An aspartate stands on a helix of the target, a zinc finger CGNR domain-containing protein from Actinomycetes, within reach of both a tyrosine and an arginine of the starting minibinder. Every structure and outcome described here is a model's prediction, unverified by experiment.

Target sequence: METAGDVTRMRIVGGNLALDFVNTRSGPPDGPPDDDILHRYDDVIAWARWIGLLTDTAAAQLRRQGQADAIAAQAAYRRALDVRDRLDELFRSVATGHTPTGRLLAAFRDDAAEALAHAEIRADDGGFRWHWADHRDLRQPLWPIVHTAATLLTTGPLDRLKGCAGCRFLFLDESKNRSRRWCSMEDCGTAAKIHRYVARRASARARTAAS

Starting binder: MKPEEAVKYFEKAIKKAKSHYERLRLLREFFEALKKSGQLEKMDEAIERMVKIFEELSSRSSRRRRRR

Structure prediction before any mutation:
């Protein structure tokens, strides 16, 4: 198994674990994806650790399992990409005002069923939580991601789900007026500000030349 | 670093970039470098050229990659 590349170079801005997973791949807002931080299974582990989904111990255990079985690691990587593709299509349909197809919903239901089949219910500080403890199965990082996606789809604030105006990222707009247009002000928002800056400077020059 | 050297560096980097996300990051870094050095208002032509390069490359990515 090849070691992870730089999985931290894309900003975490989805506001939801499932959207953050979709956002490991990017591109222009109206075009196909042209960038991906996930090139091998170790990138999935490293990314999941980076966002806090995995502990150091869990990540190390999954890495050892993948190193012991390169074929299984490659299969788990392809599974992660397949799940990411389904989540991307699913939530992008919703974000653009379309209903996902019955085939897409059925495939997603199968993903969700698998995730729950591997879950435990654990007591946790006054309540109960779903927990995915089997770090001997290379699919483990996908199960909490898919479960989070199922919760977002069925009970989440889908009216706040948006595509970025400047890239392919999906995010939950939690701004007070639902006015957020970009995944982040630091990247796509700054590009928009630069365009406005250029336009304002050109207008100022035109006014001076006319007077 | 001199502003002219920064412009050359970022123009080459944006043209070499293979993804829209990388070009967005480079455009931001270019603008921030000029802002931090107090050069922003002195470099209108360079900023305009960089924006045009960014837009051209982003348009090409959208159109060319939709096949298949």
């Amino acid at each position: 198994m090849e070691t992870a590349g730089d999985v931290t170079r894309m900003r975490i801005v989805g506001g939801n674990l499932a959207l953050d997973f979709v956002n490991t791949r990017s591109g222009p807002p109206d075009g196909p994806p042209d960038d991906d931080i996930l090139h091998r299974y170790d990138d999935v582990i490293a990314w999941a650790r980076w966002i806090g989904l995995l502990t150091d111990t869990a990540a190390a255990q999954l890495r050892r399992q993948g190193q012991a079985d390169a074929i299984a690691a490659q299969a788990a990587y392809r599974r992660a990409l397949d799940v990411r593709d389904r989540l991307d299509e699913l939530f992008r349909s919703v974000a653009t005002g379309h209903t996902p197809t019955g085939r897409l919903l059925a495939a997603f239901r199968d993903d969700a069923a698998e995730a729950l089949a591997h879950a435990e219910i654990r007591a946790d500080d006054g309540g109960f939580r779903w927990h995915w403890a089997d770090h001997r199965d290379l699919r483990q990082p996908l199960w909490p991601i898919v479960h989070t996606a199922a919760t977002l789809l069925t009970t989440g604030p889908l009216d706040r789900l948006k595509g970025c105006a400047g890239c392919r990222f999906l995010f939950l707009d939690e701004s007070k007026n639902r006015s957020r247009r970009w995944c982040s002000m630091e990247d796509c928002g700054t590009a928009a500000k630069i365009h406005r800056y250029v336009a304002r400077r050109a207008s100022a020059r035109a006014r001076t030349a006319a007077s | 670093m001199k502003p002219e050297e920064a412009v050359k560096y970022f123009e080459k980097a944006i043209k070499k970039a293979k993804s829209h996300y990388e070009r967005l990051r480079l455009l931001r870094e270019f603008f921030e470098a000029l802002k931090k050095s107090g050069q922003l208002e002195k470099m209108d032509e360079a900023i305009e050229r960089m924006v045009k390069i960014f837009e051209e490359l982003s348009s090409r990515s959208s159109r060319r990659r939709r096949r298949r």

That aspartate is target Asp187. The binder's second helix runs from the target's loops past this residue, while its third helix lies along target His195 to Arg205. Substitutions are always in the binder, and each variant is built on the best design so far, the incumbent.

The first variant changes His20 to Asn. The histidine packs against target Gly27, Pro28 and Cys167 and hydrogen-bonds to the backbone of target Gly166. The predicted interaction loses a great deal of strength against the incumbent. Asparagine keeps the hydrogen bond but leaves Cys167, and binder Tyr21 loses its bond to target Asp187. Filling the space between these loops probably matters.

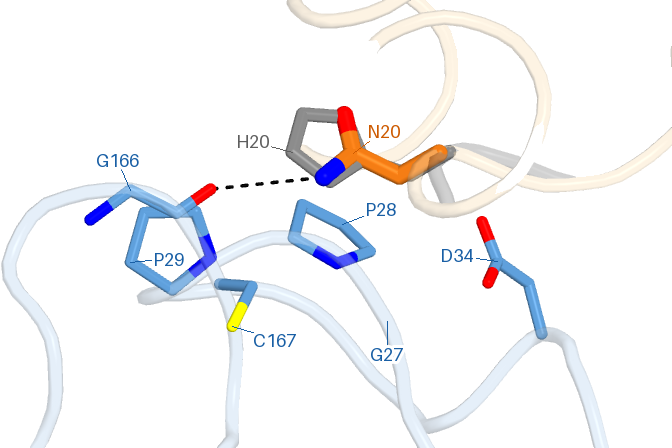
His20 to Asn beside target Gly27, Pro28, Gly166 and Cys167, with the old side chain gray, the new one orange and target residues blue. Dashes in these pictures mark polar contacts in a single prediction; the description keeps to bonds found in a majority of the models.

Next, His20 to Lys accompanies Arg28 to Tyr. The arginine forms a salt bridge with target Asp187 and packs on Glu186 and Thr190, but lies near the like charge of target Arg11. Benchmarked against the incumbent, the variant ranks far lower for predicted binding. The model cannot place it reliably, so neither substitution can be singled out.

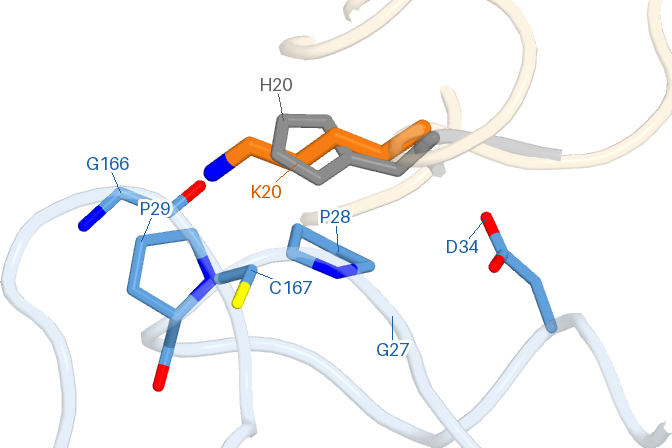
His20 to Lys, laid onto the earlier design's pose, near target Pro28, Asp34 and Cys167.

His20 to Tyr is combined with Tyr21 to Thr and Phe31 to Leu. Tyr21 touches target Met10, Ser26 and Phe169 and hydrogen-bonds to Asp187 and the Arg11 backbone; Phe31 rests on target Ile194 and Tyr197. The computed binding call is a large loss. No dependable pose emerges, though shrinking two aromatic contact residues is a plausible cause.

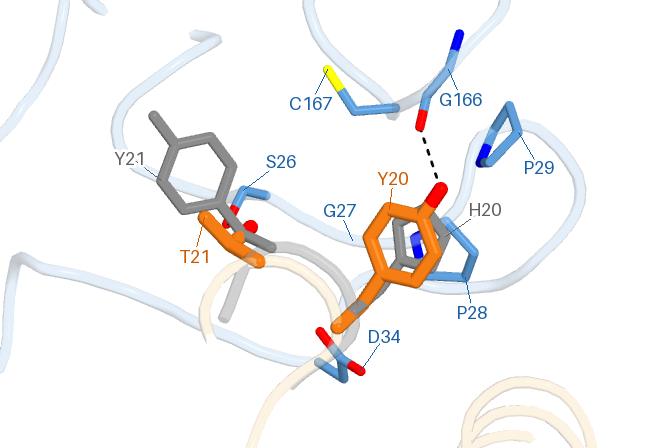
His20 to Tyr and Tyr21 to Thr among target Ser26, Pro28, Asp34 and Cys167.

Another variant makes Glu22 to Val, Leu24 to Ile and Arg28 to Leu. Glu22 grazes target Asp35, and Leu24 packs on target Cys188. The modelled interaction keeps roughly the incumbent's strength. Ile24 shifts to target Asp187, and Leu28 covers Asp187, Thr190 and Ala191. Binder Arg25 takes over the salt bridge, which may help make Arg28 dispensable.

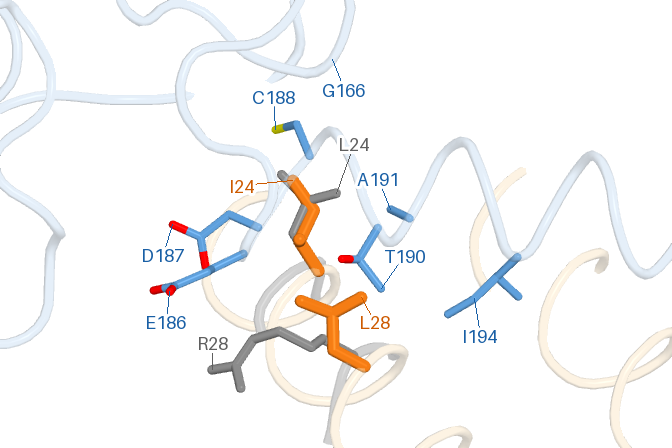
Arg28 to Leu and Leu24 to Ile against target Asp187, Cys188, Thr190 and Ala191.

Phe31 to Ile comes with Leu40 to Trp and Glu48 to Asp. Leu40, like Phe31, touches target Tyr197, while Glu48 packs on target Val198 and pairs with Arg205. Against the incumbent, predicted binding ranks far lower. The docking is too uncertain to supply an explanation.

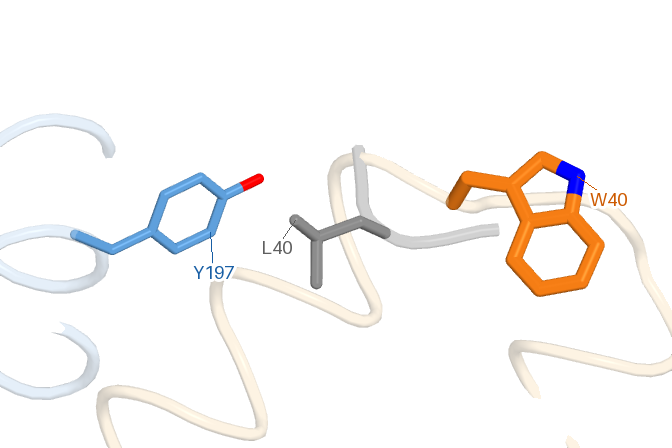
Leu40 to Trp, laid onto the earlier design's pose, beside target Tyr197.

Leu27 to Phe, Arg28 to His and Glu41 to Tyr follow. Leu27 lies on target Ala191 and Ile194, and Glu41 on target Arg201. The predicted binding call is a loss. Phe27 keeps the leucine's partners and His28 hydrogen-bonds to target Thr190, but Tyr41 leaves Arg201, and binder Phe31 and Leu40 come off target Tyr197. That loosening may be the cost.

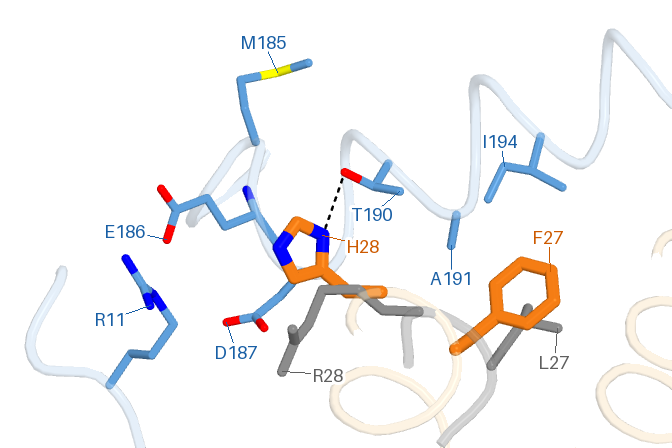
Arg28 to His and Leu27 to Phe near target Glu186, Thr190, Ala191 and Ile194.

Arg28 to Leu returns with Lys18 to Thr, at a loop position that brushes target Asp34. The interaction is expected to hold about the incumbent's strength. Leu28 again covers target Asp187, Thr190 and Ala191, this time with no replacement salt bridge, suggesting that nonpolar packing can stand in for the charge.

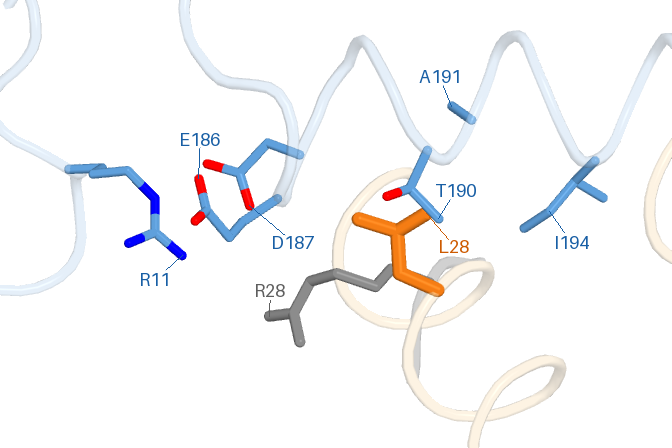
Arg28 to Leu facing target Asp187, Thr190 and Ala191.

Arg28 to Lys joins Glu41 to Gln and Asp44 to Asn. Asp44 forms salt bridges with target Arg201 and Arg205. Beside the incumbent, this variant ranks lower for computed binding. Lys28 misses target Asp187, Gln41 only skims Arg201, and Asn44 hydrogen-bonds to Tyr197 but cannot form salt bridges. Removing negative charge opposite the target's arginines is one likely cause.

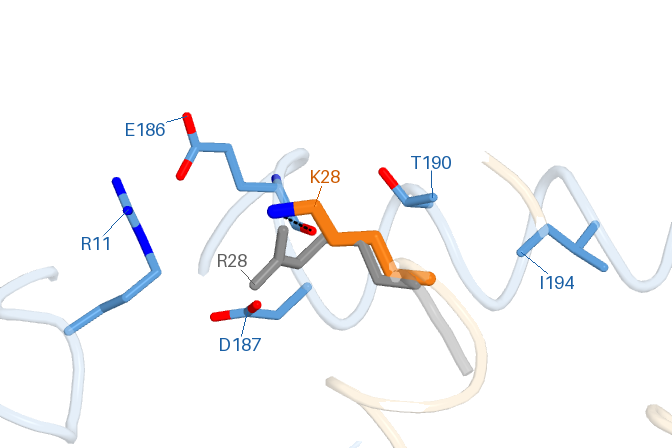
Arg28 to Lys near target Glu186, Asp187 and Thr190.

Arg66 to Asn alters the binder's tail, which just reaches target Pro32. The predicted binding call is essentially no change. The asparagine finds no lasting partner, and the arginine probably contributed little.

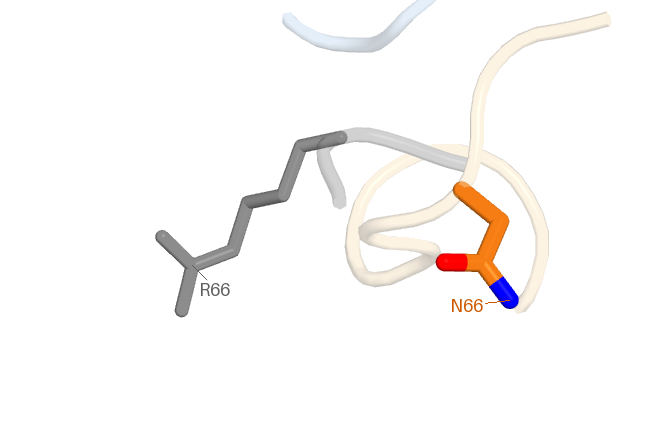
Arg66 to Asn, with the old binder laid onto the new pose and no target residue close enough to draw.

Arg28 to Val, made alone, replaces the side chain that bridges to target Asp187. The modelled interaction gains strength, and this variant becomes the incumbent. Valine packs on target Thr190 and Ala191, while binder Leu24 adds contacts with Asp187 and Ala191. Since the leucine variants only drew level, compact size may matter as well as nonpolar character, letting the helices nestle together.

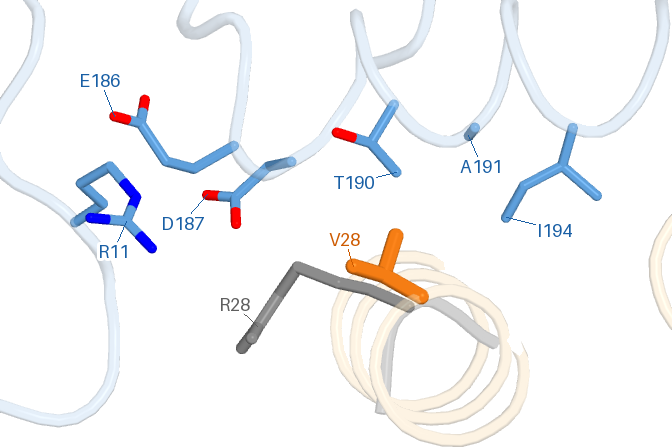
Arg28 to Val near target Asp187, Thr190 and Ala191.

Tyr21 to Pro replaces the ring that touches target Met10 and Phe169 and hydrogen-bonds to Asp187 and the Arg11 backbone. Benchmarked against the new incumbent, it ranks lower for predicted binding. Proline packs only on target Asp35, probably lacking both the reach and the hydroxyl this position needs.

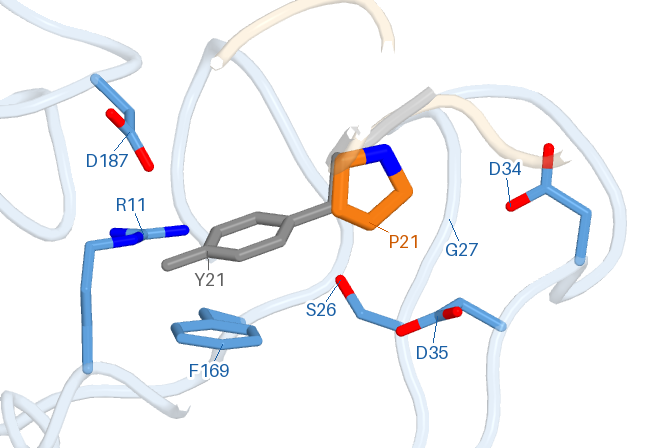
Tyr21 to Pro among target Arg11, Asp35, Phe169 and Asp187.

Leu24 to Ser comes with Ile47 to Pro and Ser61 to Thr. Leu24 covers target Asp187, Cys188 and Ala191, Ile47 lightly touches target Ile194, Tyr197 and Val198, and Ser61 meets target Pro28. The computed binding call is a loss. Ser24 holds no stable contact, Thr61 leaves Pro28, and Pro47 meets target Arg201 as binder Glu41 and Asp44 stop packing there. Lost nonpolar surface and a proline within a helix could both contribute.

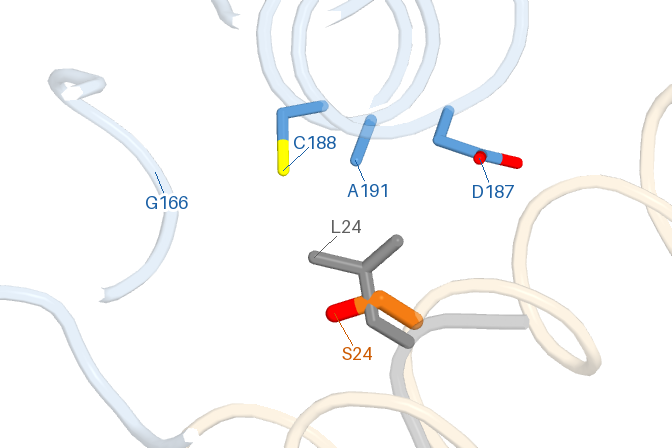
Leu24 to Ser opposite target Asp187, Cys188 and Ala191.

The next variant carries Glu32 to Tyr, Val51 to Ala and Glu55 to Ile. Glu32 grazes target Thr190; Val51 packs on target His195, to which Glu55 hydrogen-bonds. The predicted interaction weakens relative to the incumbent. Tyr32 gains a hydrogen bond to Thr190, but Ala51 leaves His195 and Ile55 merely packs on it. The contacts do not settle which change is responsible.

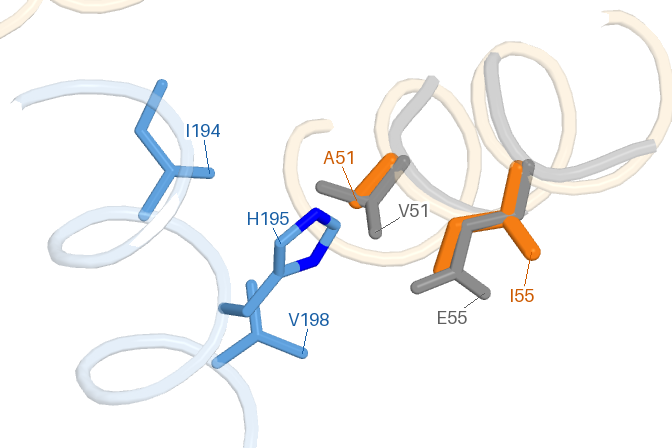
Val51 to Ala and Glu55 to Ile around target Ile194, His195 and Val198.

His20 to Tyr now appears with Glu45 to Leu. The histidine still sits between target Pro28 and Cys167, while Glu45 has no regular partner. The variant ranks higher for predicted binding and becomes the incumbent. Tyr20 retains the histidine's hydrogen bonds and adds packing on target Pro29 and Gly166; Leu45 lies against target Arg205. Either could supply the gain. The earlier loss involving Tyr20 now seems more likely due to its companion substitutions.

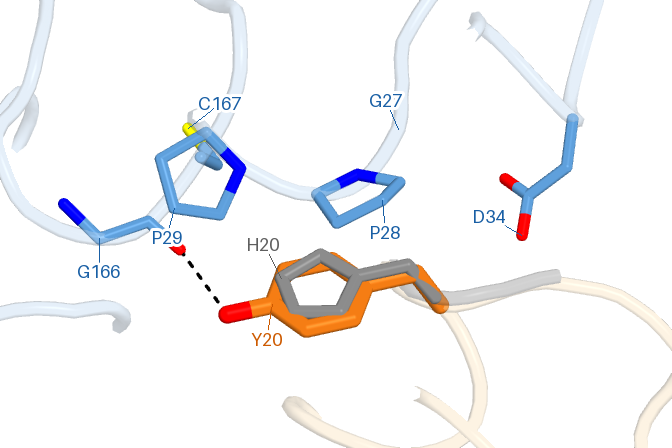
His20 to Tyr among target Gly27, Pro28, Pro29, Gly166 and Cys167.

Phe31 to Trp is joined by Ser37 to Ala and Arg65 to Val. Phe31 rests on target Ile194 and Tyr197, Ser37 has no steady partner, and Arg65 touches target Pro32. The modelled binding call is a gain, and all three pass into the incumbent. Trp31 keeps the old contacts and extends to target Thr190, while Ala37 and Val65 make no lasting contact. The broader ring is the likeliest contributor, though it is not tested alone.

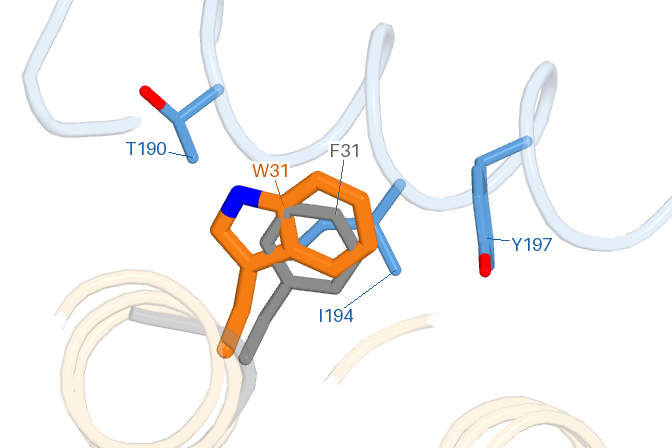
Phe31 to Trp against target Thr190, Ile194 and Tyr197.

Val51 to Ser changes a residue packed on target His195. The interaction is predicted to stay about as strong as the incumbent's. Serine leaves the histidine and only brushes target Val198, so the valine's packing appears expendable.

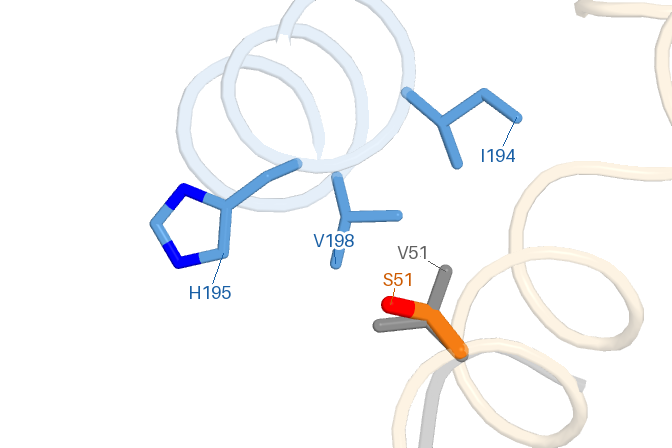
Val51 to Ser near target His195 and Val198.

Lys18 to His, beside target Asp34, is paired with Glu55 to Leu, at the hydrogen bond to target His195. Against the incumbent, the variant ranks about equally for computed binding. His18 remains marginal, and Leu55 packs on His195 as binder Val51 and Phe54 withdraw. This histidine seems to accept different kinds of partner.

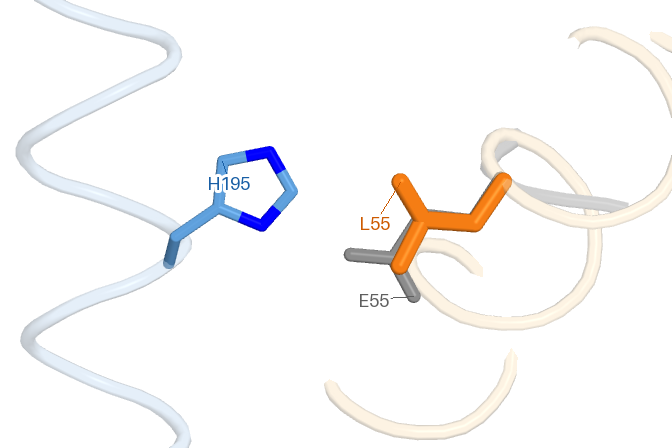
Glu55 to Leu beside target His195.

Lys16 to Glu, Glu55 to Asp and Val65 to Arg are made together. Of the old residues, only Glu55 holds a steady contact, with target His195. The predicted binding call is little or no change. Asp55 preserves that hydrogen bond, and the other two stay clear of the target. Restoring Arg65 without evident cost suggests that Val65 adds little.

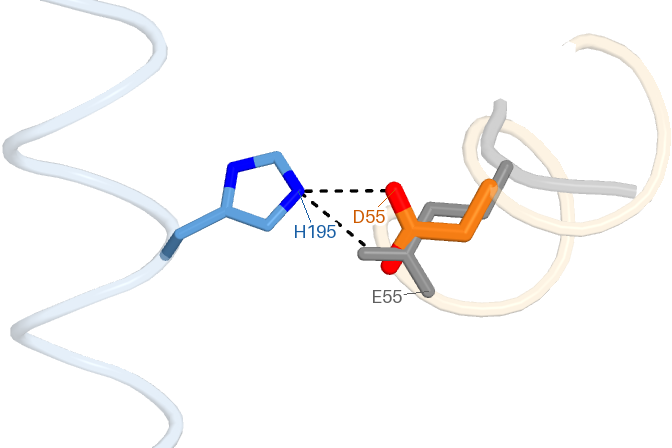
Glu55 to Asp beside target His195.

The best design overall carries His20 to Tyr, Arg28 to Val, Phe31 to Trp, Ser37 to Ala, Glu45 to Leu and Arg65 to Val. It is predicted to bind far better than the start, with a confidently modelled interface.

Final binder: MKPEEAVKYFEKAIKKAKSYYERLRLLVEFWEALKKAGQLEKMDLAIERMVKIFEELSSRSSRRVRRR

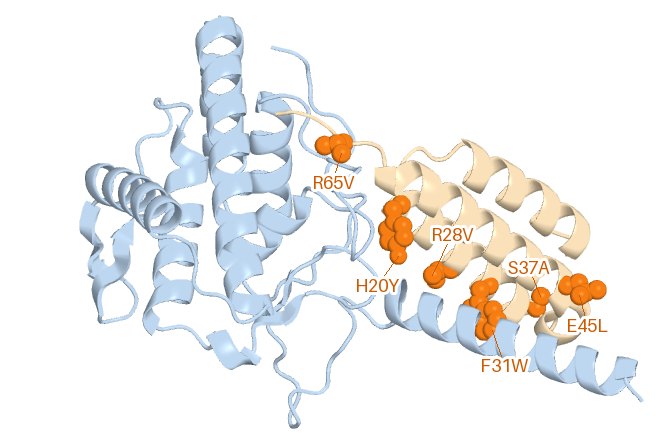
The final complex, with the target pale blue, the binder pale orange and side chains that differ from the start as orange spheres.

The predictions favor aromatic residues against the target's loops: tyrosine at binder position 20, between target Pro28 and Cys167, and tyrosine at 21, reaching target Phe169 and Asp187. Along target Thr190, Ala191, Ile194 and Tyr197, they favor a nonpolar face, with leucines at binder positions 24 and 27, compact valine at 28 and a broad ring at 31. Binder Arg25 can supply the salt bridge to target Asp187. Opposite target Arg201 and Arg205, they favor keeping binder Glu41, Asp44 and Glu48 acidic, with Leu45 alongside, although this evidence comes from combined substitutions.

Binder positions 51 and 55 are more tolerant, and the tail appears to matter little. The clearest things to avoid are asparagine at binder position 20 and proline at 21. Less certainly, the predictions also disfavor serine at 24, smaller side chains at 31 and proline within the binder's third helix.